A minibinder on the surface of BceR

The surface this binder covered on BceR, a sensory transduction protein from Bacillus subtilis, was made of helices and loops, with hydrophobic patches among charged and polar side chains. All structures and binding effects here, however plausible, are predictions rather than measurements.

The target sequence was: MFKLLLIEDDESLFHEIKDRLTGWSYDVYGIQDFSQVLQEFAAVNPDCVIIDVQLPKFDGFHWCRLIRSRSNVPILFLSSRDHPADMVMSMQLGADDFIQKPFHFDVLIAKIQAMFRRVHHYNTEPSTIKTWCGAAVDAEQNLVSNDKGSVELTKNEMFILKQLIEQKNKIVSREELIRSLWNDERFVSDNTLTVNVNRLRKKLDALQLGAYIETKVGQGYIAKEEDKFYD

The starting binder, 69 residues forming a leading loop and two helices, was: SEDDFEYDEDDLEFFDEYMEIHDRLFEAYERYVRSGKYDEEKEEELDRGFKDFLEDLYESFRRFKRAKQ

Modelled complex:
């Protein structure tokens, strides 16, 4: 049974979401003390976190950053309609996806299911370490490493990288990436993909690989690989 | 509205800078709380003050974004 941590201080909304998700056989936990969110996260050890931006004591950005610094657990952000840029900022801090309030429950459950499909899919397929631009790409550990060091990717970032590397030196359309990543374009904004690719590129910069992920405006993205011998 | 268009690379860079400031402010907030000099009412007042500042910073971005259009 998958465990969900719902970080939401609105008791009416919390119980509405919990009751609905329990009907889908999820085990839903809440926060008892909003000054101790990180401690409660560790105690629950959830399979997915759903976090509201507006919380007492601190805010959802703070807790998202702290949780992400310690875990690659899927994080779904609930953003306010009063601050539409909150969606983008939360994802730059490491959230995997977002939902803008007010939202329909069908959208919430579809996004949760898509996150668990990606996790389940990776765990059931044979995994090999791939080589790209002299780097080892380990999807099982969500790790990319070379002689400059190593970086840990989120599940979404690794999935995007793998899709691009599978078609290296060829443009992969935004529509194809969204379809592969979420299975359903209806529930994904274009900003979700853009931020995930930007985060991937920034992480790869630590390995001097960020420039090999290029944006092809109006078309999609390309993972390049050049012959090392001509350096 | 902001919901109707994609954010470009400059916008994403601003959001990174905004979140760095956010991080430093909440680190400072945490340091004051741990100092033992604040009771619950003063802690709440300080929290609201940091959030108000961050709201002002965000509004400055909105004005800047509208001016770029």
């Amino acid at each position: 049974m998958f465990k969900l941590l719902l970080i939401e201080d609105d008791e009416s909304l919390f119980h509405e979401i919990k009751d609905r998700l329990t009907g889908w056989s999820y085990d839903v936990y809440g926060i008892q003390d909003f000054s101790q969110v990180l401690q409660e996260f560790a105690a629950v050890n959830p399979d997915c976190v759903i976090i509201d931006v507006q919380l007492p004591k601190f805010d959802g950005f703070h807790w998202c950053r702290l949780i992400r610094s310690r875990s690659n657990v899927p994080i779904l952000f609930l953003s306010s309609r009063d601050h539409p840029a909150d969606m983008v900022m939360s994802m730059q801090l490491g959230a995997d996806d977002f939902i803008q309030k007010p939202f329909h429950f069908d959208v919430l459950i579809a996004k949760i299911q898509a996150m668990f499909r990606r996790v389940h899919h990776y765990n059931t397929e044979p995994s090999t370490i791939k080589t790209w631009c002299g780097a080892a790409v380990d999807a099982e550990q969500n790790l990319v490493s070379n002689d400059k060091g190593s970086v840990e990717l989120t599940k979404n970032e690794m999935f995007i990288l793998k899709q691009l590397i599978e078609q290296k030196n060829k443009i992969v359309s935004r529509e194809e990436l969204i379809r592969s990543l979420w299975n359903d374009e209806r529930f994904v904004s274009d900003n979700t993909l853009t931020v995930n690719v930007n985060r991937l590129r920034k992480k790869l910069d630590a390995l001097q690989l960020g420039a090999y992920i290029e944006t092809k405006v109006g078309q999609g993205y390309i993972a390049k690989e050049e012959d090392k011998f001509y350096d | 509205s902001e919901d109707d268009f994609e954010y470009d690379e400059d916008d994403l860079e601003f959001f990174d800078e905004y979140m760095e400031i956010h991080d430093r402010l909440f680190e400072a907030y945490e340091r004051y709380v741990r100092s033992g000099k604040y009771d619950e009412e003063k802690e709440e007042e300080l929290d609201r003050g940091f959030k108000d500042f961050l709201e002002d910073l965000y509004e400055s971005f909105r004005r800047f974004k509208r001016a770029k259009q």

Its loop and early first helix met the target around Val88 and Asn191, while the rest of that helix ran past Met89 toward Phe58. Each design was made from, and compared with, the best so far, which I'll call the parent.

We begin with Phe15→Ser, which seemed in the prediction to bind less strongly than the parent. In the binder's first helix, Phe15 had rested against the target's Ala85, Val88 and Met89. The variant could not be placed reliably, but serine was probably too small and polar to cover that hydrophobic patch.

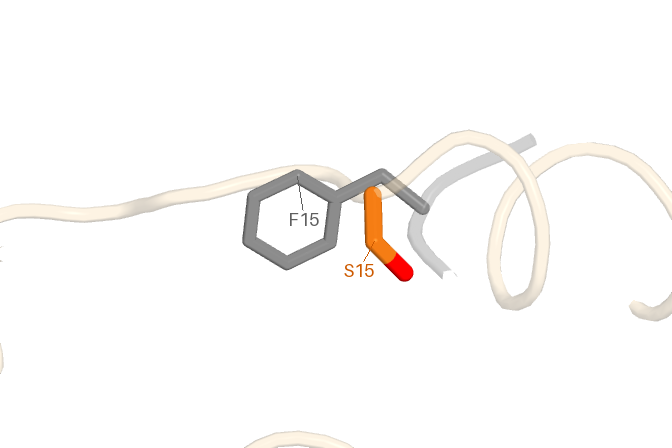
Phe15→Ser, with the old binder overlaid on the new pose, the old side chain gray and the new orange; target residues, blue in other close-ups, are too distant to appear. The close-ups each come from a single predicted structure, whose polar contacts are dashed; the text goes by what most predictions agree on, which may be fewer bonds.

The next design combined Asp16→Gln, Met19→Asp, His22→Arg and Phe26→His, which according to the model decreased binding. Along the first helix, Asp16 had formed salt bridges with target Arg199 and Lys202, Met19 had touched Phe61, Met89 and Leu93, and His22 and Phe26 had met the region around Phe58 and Asp59. The new pose was uncertain, though putting a charge on methionine's hydrophobic patch was one likely cost.

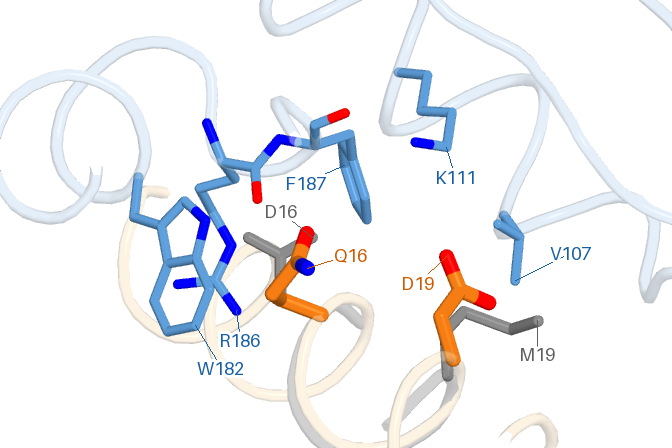
Asp16→Gln and Met19→Asp, overlaid in the new pose, with target Val107, Lys111, Trp182, Arg186 and Phe187.

In this binder, Glu2→Val, Phe50→Gln and Lys65→Arg did not appreciably alter predicted binding. None of the original residues, in the loop or second helix, had steady contact with the target, which may explain the indifference. No dependable pose emerged, and the parent stayed.

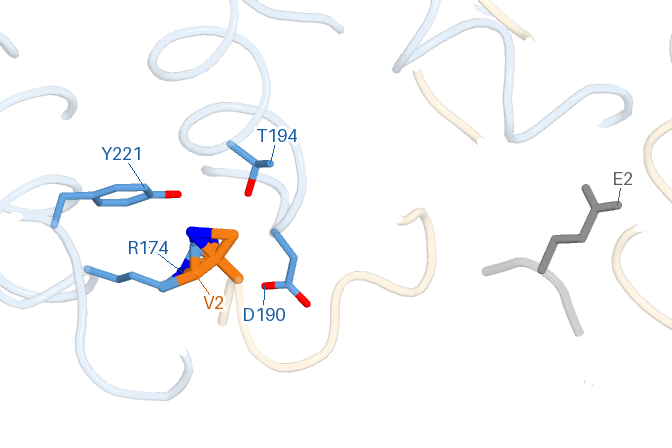
Glu2→Val, overlaid in the new pose, with target Arg174, Asp190, Thr194 and Tyr221.

With Glu43→Trp in its second helix, the binder probably bound worse in the model. The glutamate had only grazed target Lys57, and the tryptophan's position was unresolved, so the contacts offered no explanation.

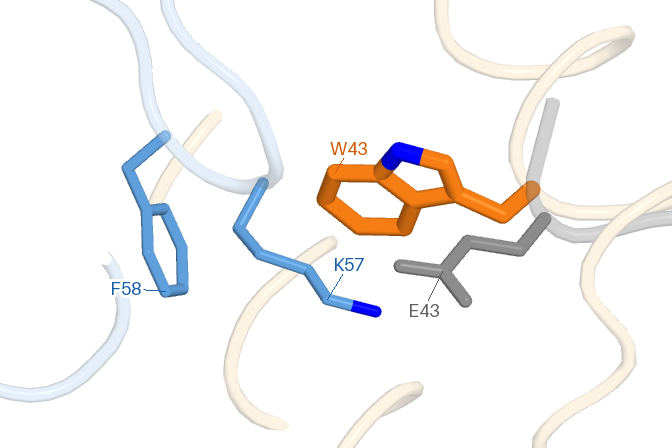
Glu43→Trp with target Lys57 and Phe58.

For Tyr7→Leu, Phe26→His and Lys51→Arg, the computed verdict was unfavorable. The loop's Tyr7 had lain against target Ala85, Val88 and Asn191. Binder Phe26 and Lys51 had both touched target Phe58, with the lysine also hydrogen bonding to the backbone there. Disturbing that hold may have hurt, but there was no trustworthy pose to check.

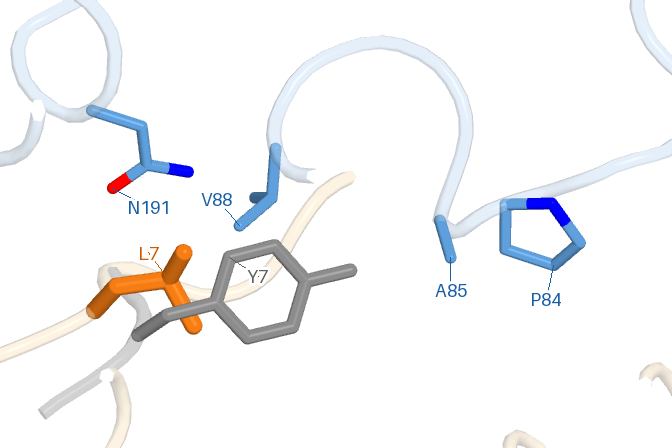
Tyr7→Leu with target Pro84, Ala85, Val88 and Asn191.

The binder carrying Asp23→Tyr roughly matched the parent in predicted binding. This first-helix position lost its salt bridge to target Arg65 but still leaned against it. As the pose shifted, binder Glu13 gained a salt bridge to target Lys202, so gains and losses may have cancelled.

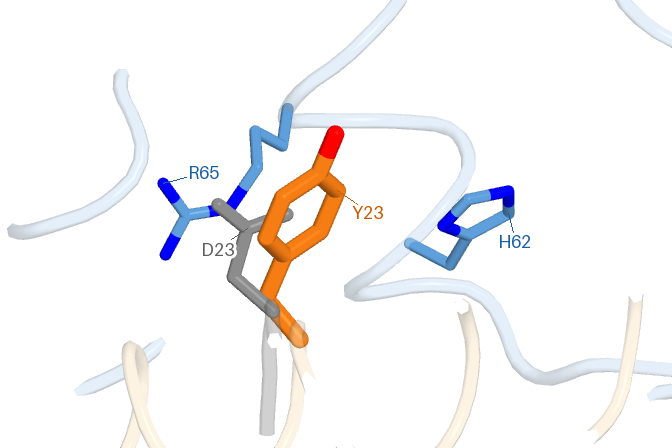
Asp23→Tyr with target His62 and Arg65.

The Glu9→Lys design appeared, as modelled, to bind about as strongly as the parent. At the start of the first helix, Glu9 had only brushed target Asn198 and Arg201, perhaps too lightly for a charge reversal to matter. Where the lysine sat remained unclear.

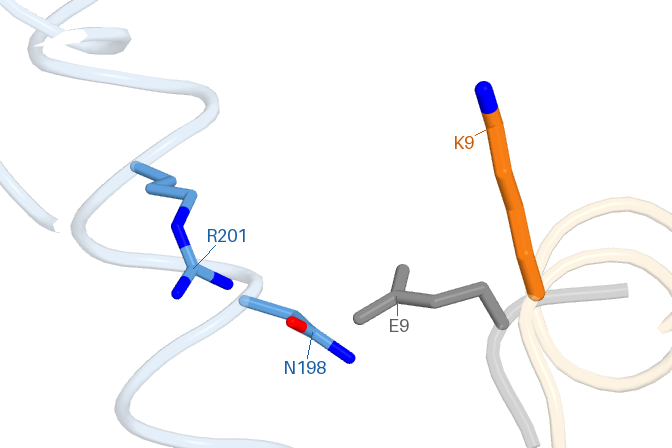
Glu9→Lys with target Asn198 and Arg201.

According to the model, Tyr7→Leu alone left binding essentially unaffected. Its pose was uncertain, but leucine may have been an adequate hydrophobic substitute near target Val88. That pointed to the changes at binder positions 26 and 51 as the likelier trouble in the earlier trio.

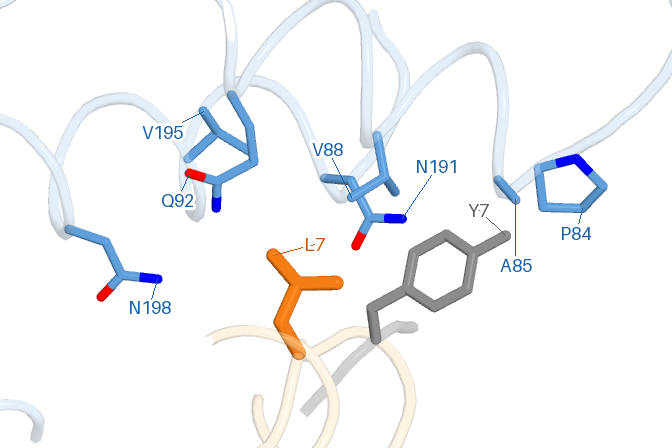
Tyr7→Leu with target Pro84, Ala85, Val88, Gln92 and Asn191.

Together, Tyr7→Phe, Leu12→Phe and His22→Phe made little difference to predicted binding. In a shifted pose, binder Phe7 and Phe12 both reached target Thr194 and Val195, while position 22 gave up a hydrogen bond to target Asp59 and met Leu93. New hydrophobic contact may have just offset what was lost. The starting binder was still the parent.

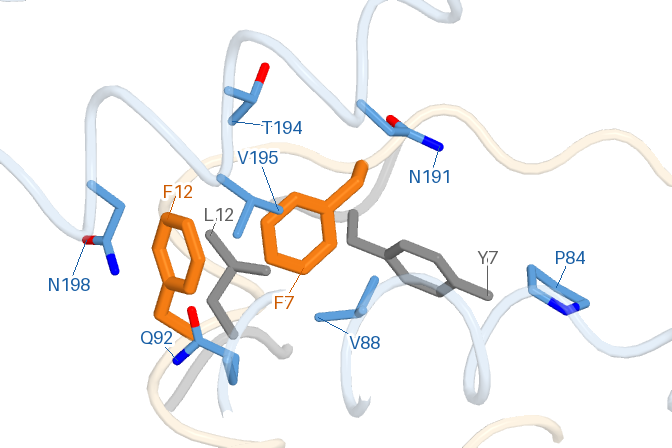
Tyr7→Phe and Leu12→Phe with target Val88, Gln92, Asn191, Thr194, Val195 and Asn198.

With Phe5→Thr, Asp16→Ser, Asp23→Tyr and Phe26→Asn in place, modelled binding was probably worse, and the pose was unsettled. Binder Phe5 had scarcely reached the target, and Tyr23 had been tolerated alone. I would therefore suspect the loss of Asp16's salt bridges, or of the Phe26 ring against target Phe58.

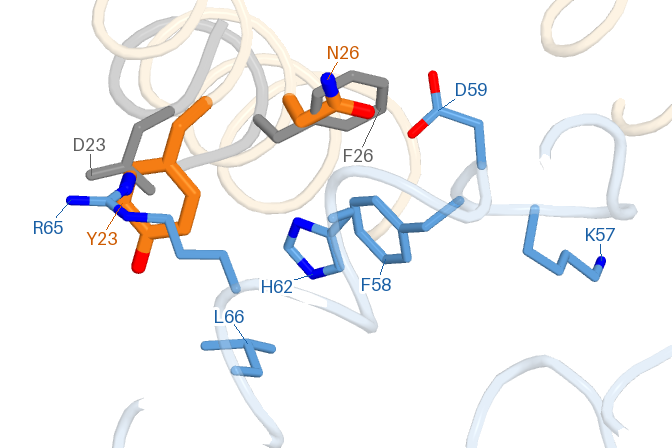
Phe26→Asn and Asp23→Tyr with target Phe58, His62, Arg65 and Leu66.

For Tyr7→Ile, the predicted verdict was strongly favorable, and this design became the parent. Isoleucine kept contact with target Val88 and Asn191, left Ala85, and added a backbone hydrogen bond to Asn191. The binder shifted, bringing its Phe5 onto target Pro84 and its Leu12 onto Val195. A side chain branched close to the backbone may have seated the loop better, though similar contacts had appeared in neutral designs and did not fully explain so large a gain.

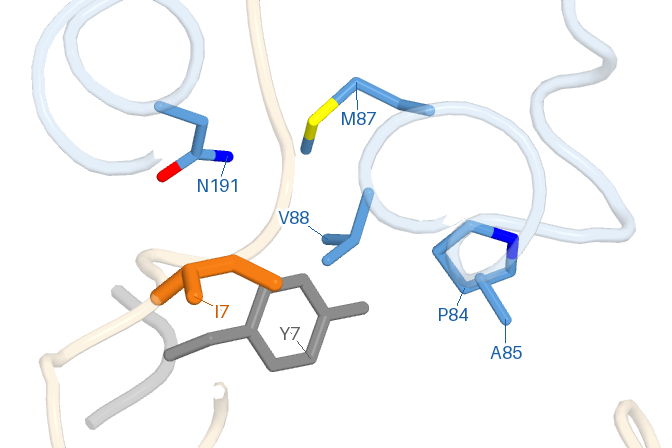
Tyr7→Ile with target Pro84, Ala85, Met87, Val88 and Asn191.

The design carrying Ile7→Met, Glu9→Leu and Leu12→Asn fell far short of this parent in predicted binding, and had no reliable pose. Binder Glu9 had by now paired with target Arg201, and Leu12 lay against Val195 and Asn198. Removing that charge and that hydrophobic side chain, while also replacing Ile7, plausibly loosened this whole end of the interface.

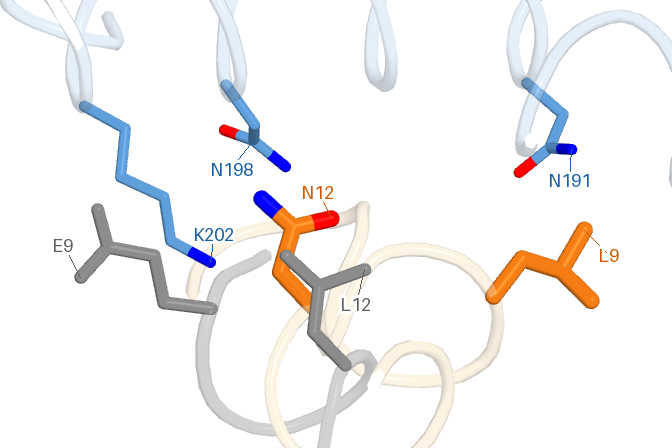
Leu12→Asn and Glu9→Leu, overlaid in the new pose, with target Asn191, Asn198 and Lys202.

Next came Glu2→Val, Asp3→Glu, Ile7→Phe and Asp47→Ser. This design was predicted to bind more strongly, and all four changes were carried forward. Phe7 moved onto target Thr194, Val195 and Asn198, while position 47, in the second helix, switched its hydrogen bond from the backbone of target Phe58 to that of Lys57. Val2 and Glu3 made no lasting contact. The ring's broad surface may have helped, but no change was isolated.

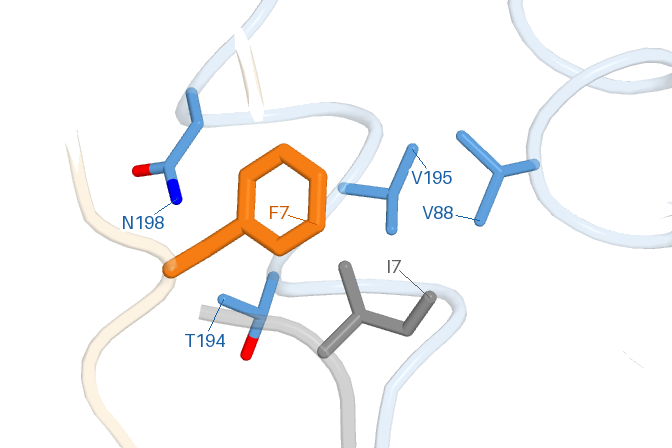
Ile7→Phe, overlaid in the new pose, with target Val88, Thr194, Val195 and Asn198.

According to the model, Leu12→Phe, Arg34→Lys and Phe50→Gln slightly decreased binding. Binder Phe50 now lay against target Phe58 and His62; glutamine kept both contacts and hydrogen bonded to His62. Phe12 spread onto target Val88 and Val195, while binder Phe7 lost Val195 and Asn198, suggesting that the rings competed for space. Position 34 stayed out of steady contact.

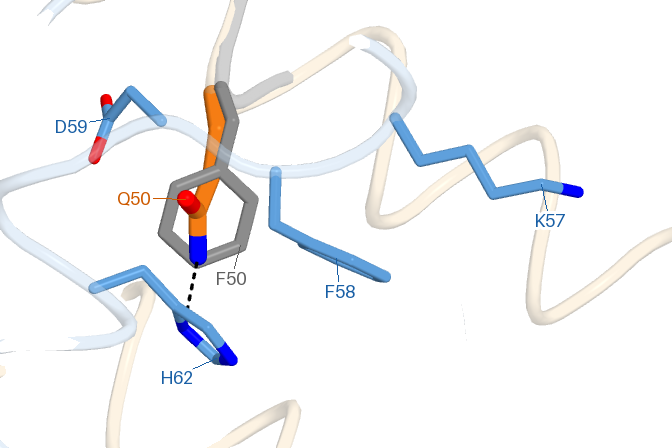
Phe50→Gln with target Lys57, Phe58, Asp59 and His62.

In the first helix, Asp16→Trp, His22→Glu, Phe26→Asn and Tyr29→Thr sharply reduced computed binding. Asp16 had supplied salt bridges, His22 had hydrogen bonded to target Asp59 and Arg65, and Phe26 and Tyr29 had covered target His62 and Leu66. Without a credible new pose, I can only infer that lost aromatic cover, lost charge pairing or an acid near Asp59 did the damage.

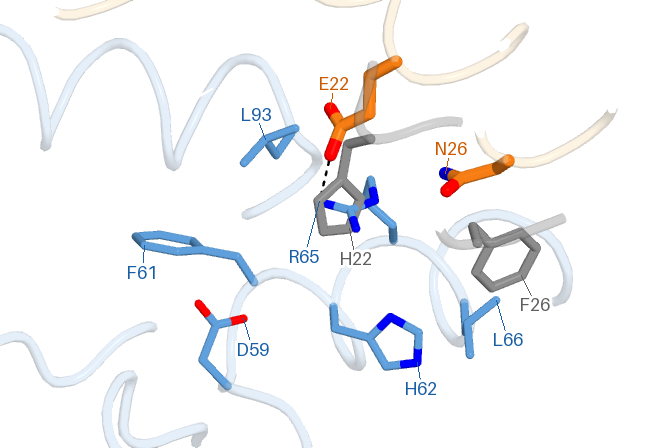
His22→Glu and Phe26→Asn with target Asp59, Phe61, His62, Arg65 and Leu66.

With Phe5→Tyr, Leu12→Phe and Phe50→Gln, the binder was expected to bind worse. Position 5, previously just skimming the target, reached Pro84 and made a backbone hydrogen bond to Asn191. Phe12 added target Thr194 and Val195, and Gln50 hydrogen bonded to His62 and the Asp59 backbone, while binder Phe7 again lost Val195 and Asn198. Those polar bonds may have been poor compensation for a ring beside target Phe58.

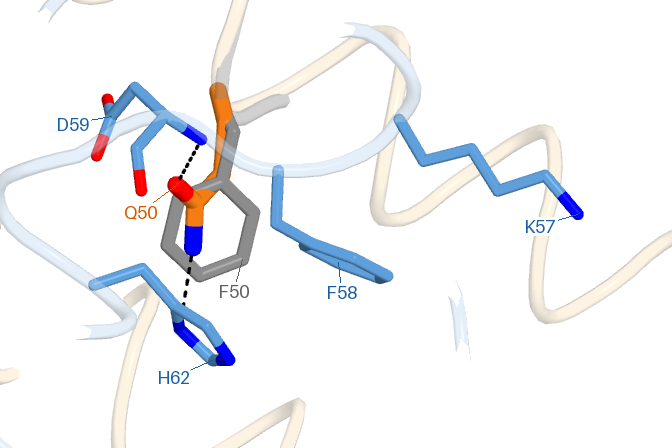
Phe50→Gln with target Lys57, Phe58, Asp59 and His62.

For Phe5→Tyr, Leu12→Phe and Leu54→Arg, the computed verdict was slightly favorable, making this the parent. In the second helix, Leu54 had touched target Val53, Gln54, Asp59 and Phe61; arginine kept the last two and formed a salt bridge with Asp59. Tyr5 and Phe12 sat much as in the previous design, and Phe7 moved to target Met87 and Asn191. The advantage over that design could have come from the charge pair, from keeping Phe50, or both.

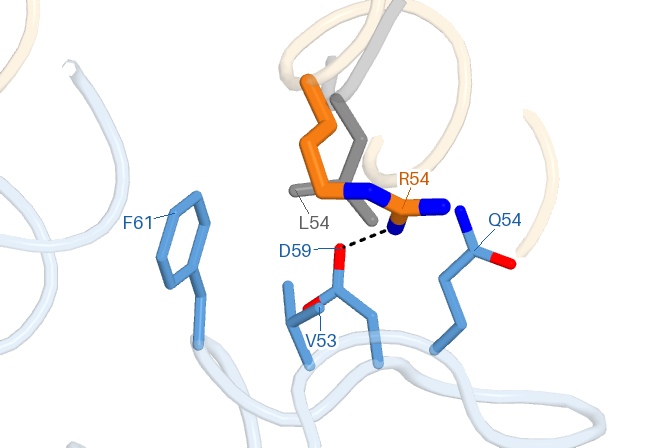
Leu54→Arg with target Val53, Gln54, Asp59 and Phe61.

The binder carrying Val2→Met, Phe15→Val and Phe26→His greatly underperformed the parent in predicted binding. Position 2 left target Pro84, Met87 and Gln100 for a backbone hydrogen bond to Arg81. Position 15 traded target Ala85 for Met89, position 26 lost His62, and binder Phe12 came away from Val88, Thr194 and Val195. The smaller side chains on the first helix probably covered the surface less well, though the blame could not be divided.

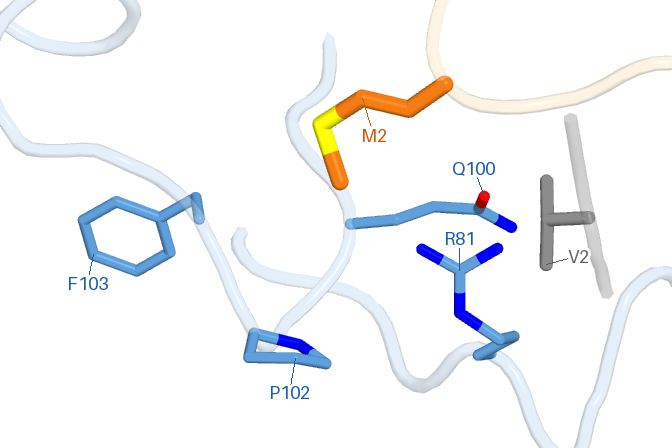
Val2→Met, overlaid in the new pose, with target Arg81, Gln100, Pro102 and Phe103.

The best design overall thus carried Glu2→Val, Asp3→Glu, Phe5→Tyr, Tyr7→Phe, Leu12→Phe, Asp47→Ser and Leu54→Arg. It had a confidently modelled interface and was predicted to bind far better than the start.

Its sequence was: SVEDYEFDEDDFEFFDEYMEIHDRLFEAYERYVRSGKYDEEKEEELSRGFKDFREDLYESFRRFKRAKQ

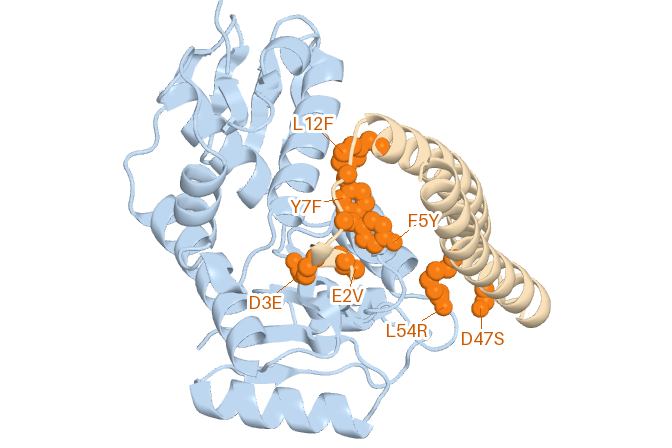
The whole final complex, with the target pale blue, the binder pale orange and side chains that differ from the start as orange spheres.

So what did this target want? The predictions favored hydrophobic side chains at binder positions 7, 12 and 15, around target Val88 and Val195. Phe15 had direct support, since serine alone did worse. At position 7, isoleucine gave a large predicted gain where leucine gave none, and phenylalanine later advanced in company with other changes. Val2 and Tyr5 extended the cover to target Pro84.

Further along, the favored design placed Met19 against target Met89 and Leu93, and aromatic rings at binder positions 26, 29 and 50 around target His62. Binder Phe53 and Leu57 covered target Phe61 and Met89, although neither was varied. Complementary charges completed the interface, with binder Asp16, Asp23 and Arg54 facing target Lys202, Arg65 and Asp59 respectively, though Asp23 had been replaceable in the starting binder.

The predictions argued against shrinking Phe15, or making Phe50 polar once it touched the target. Every design that replaced Phe26 or Asp16 also looked worse, though neither was changed alone. On this surface, they favored keeping the hydrophobic cover and its neighboring charge pairs over trading them for extra hydrogen bonds.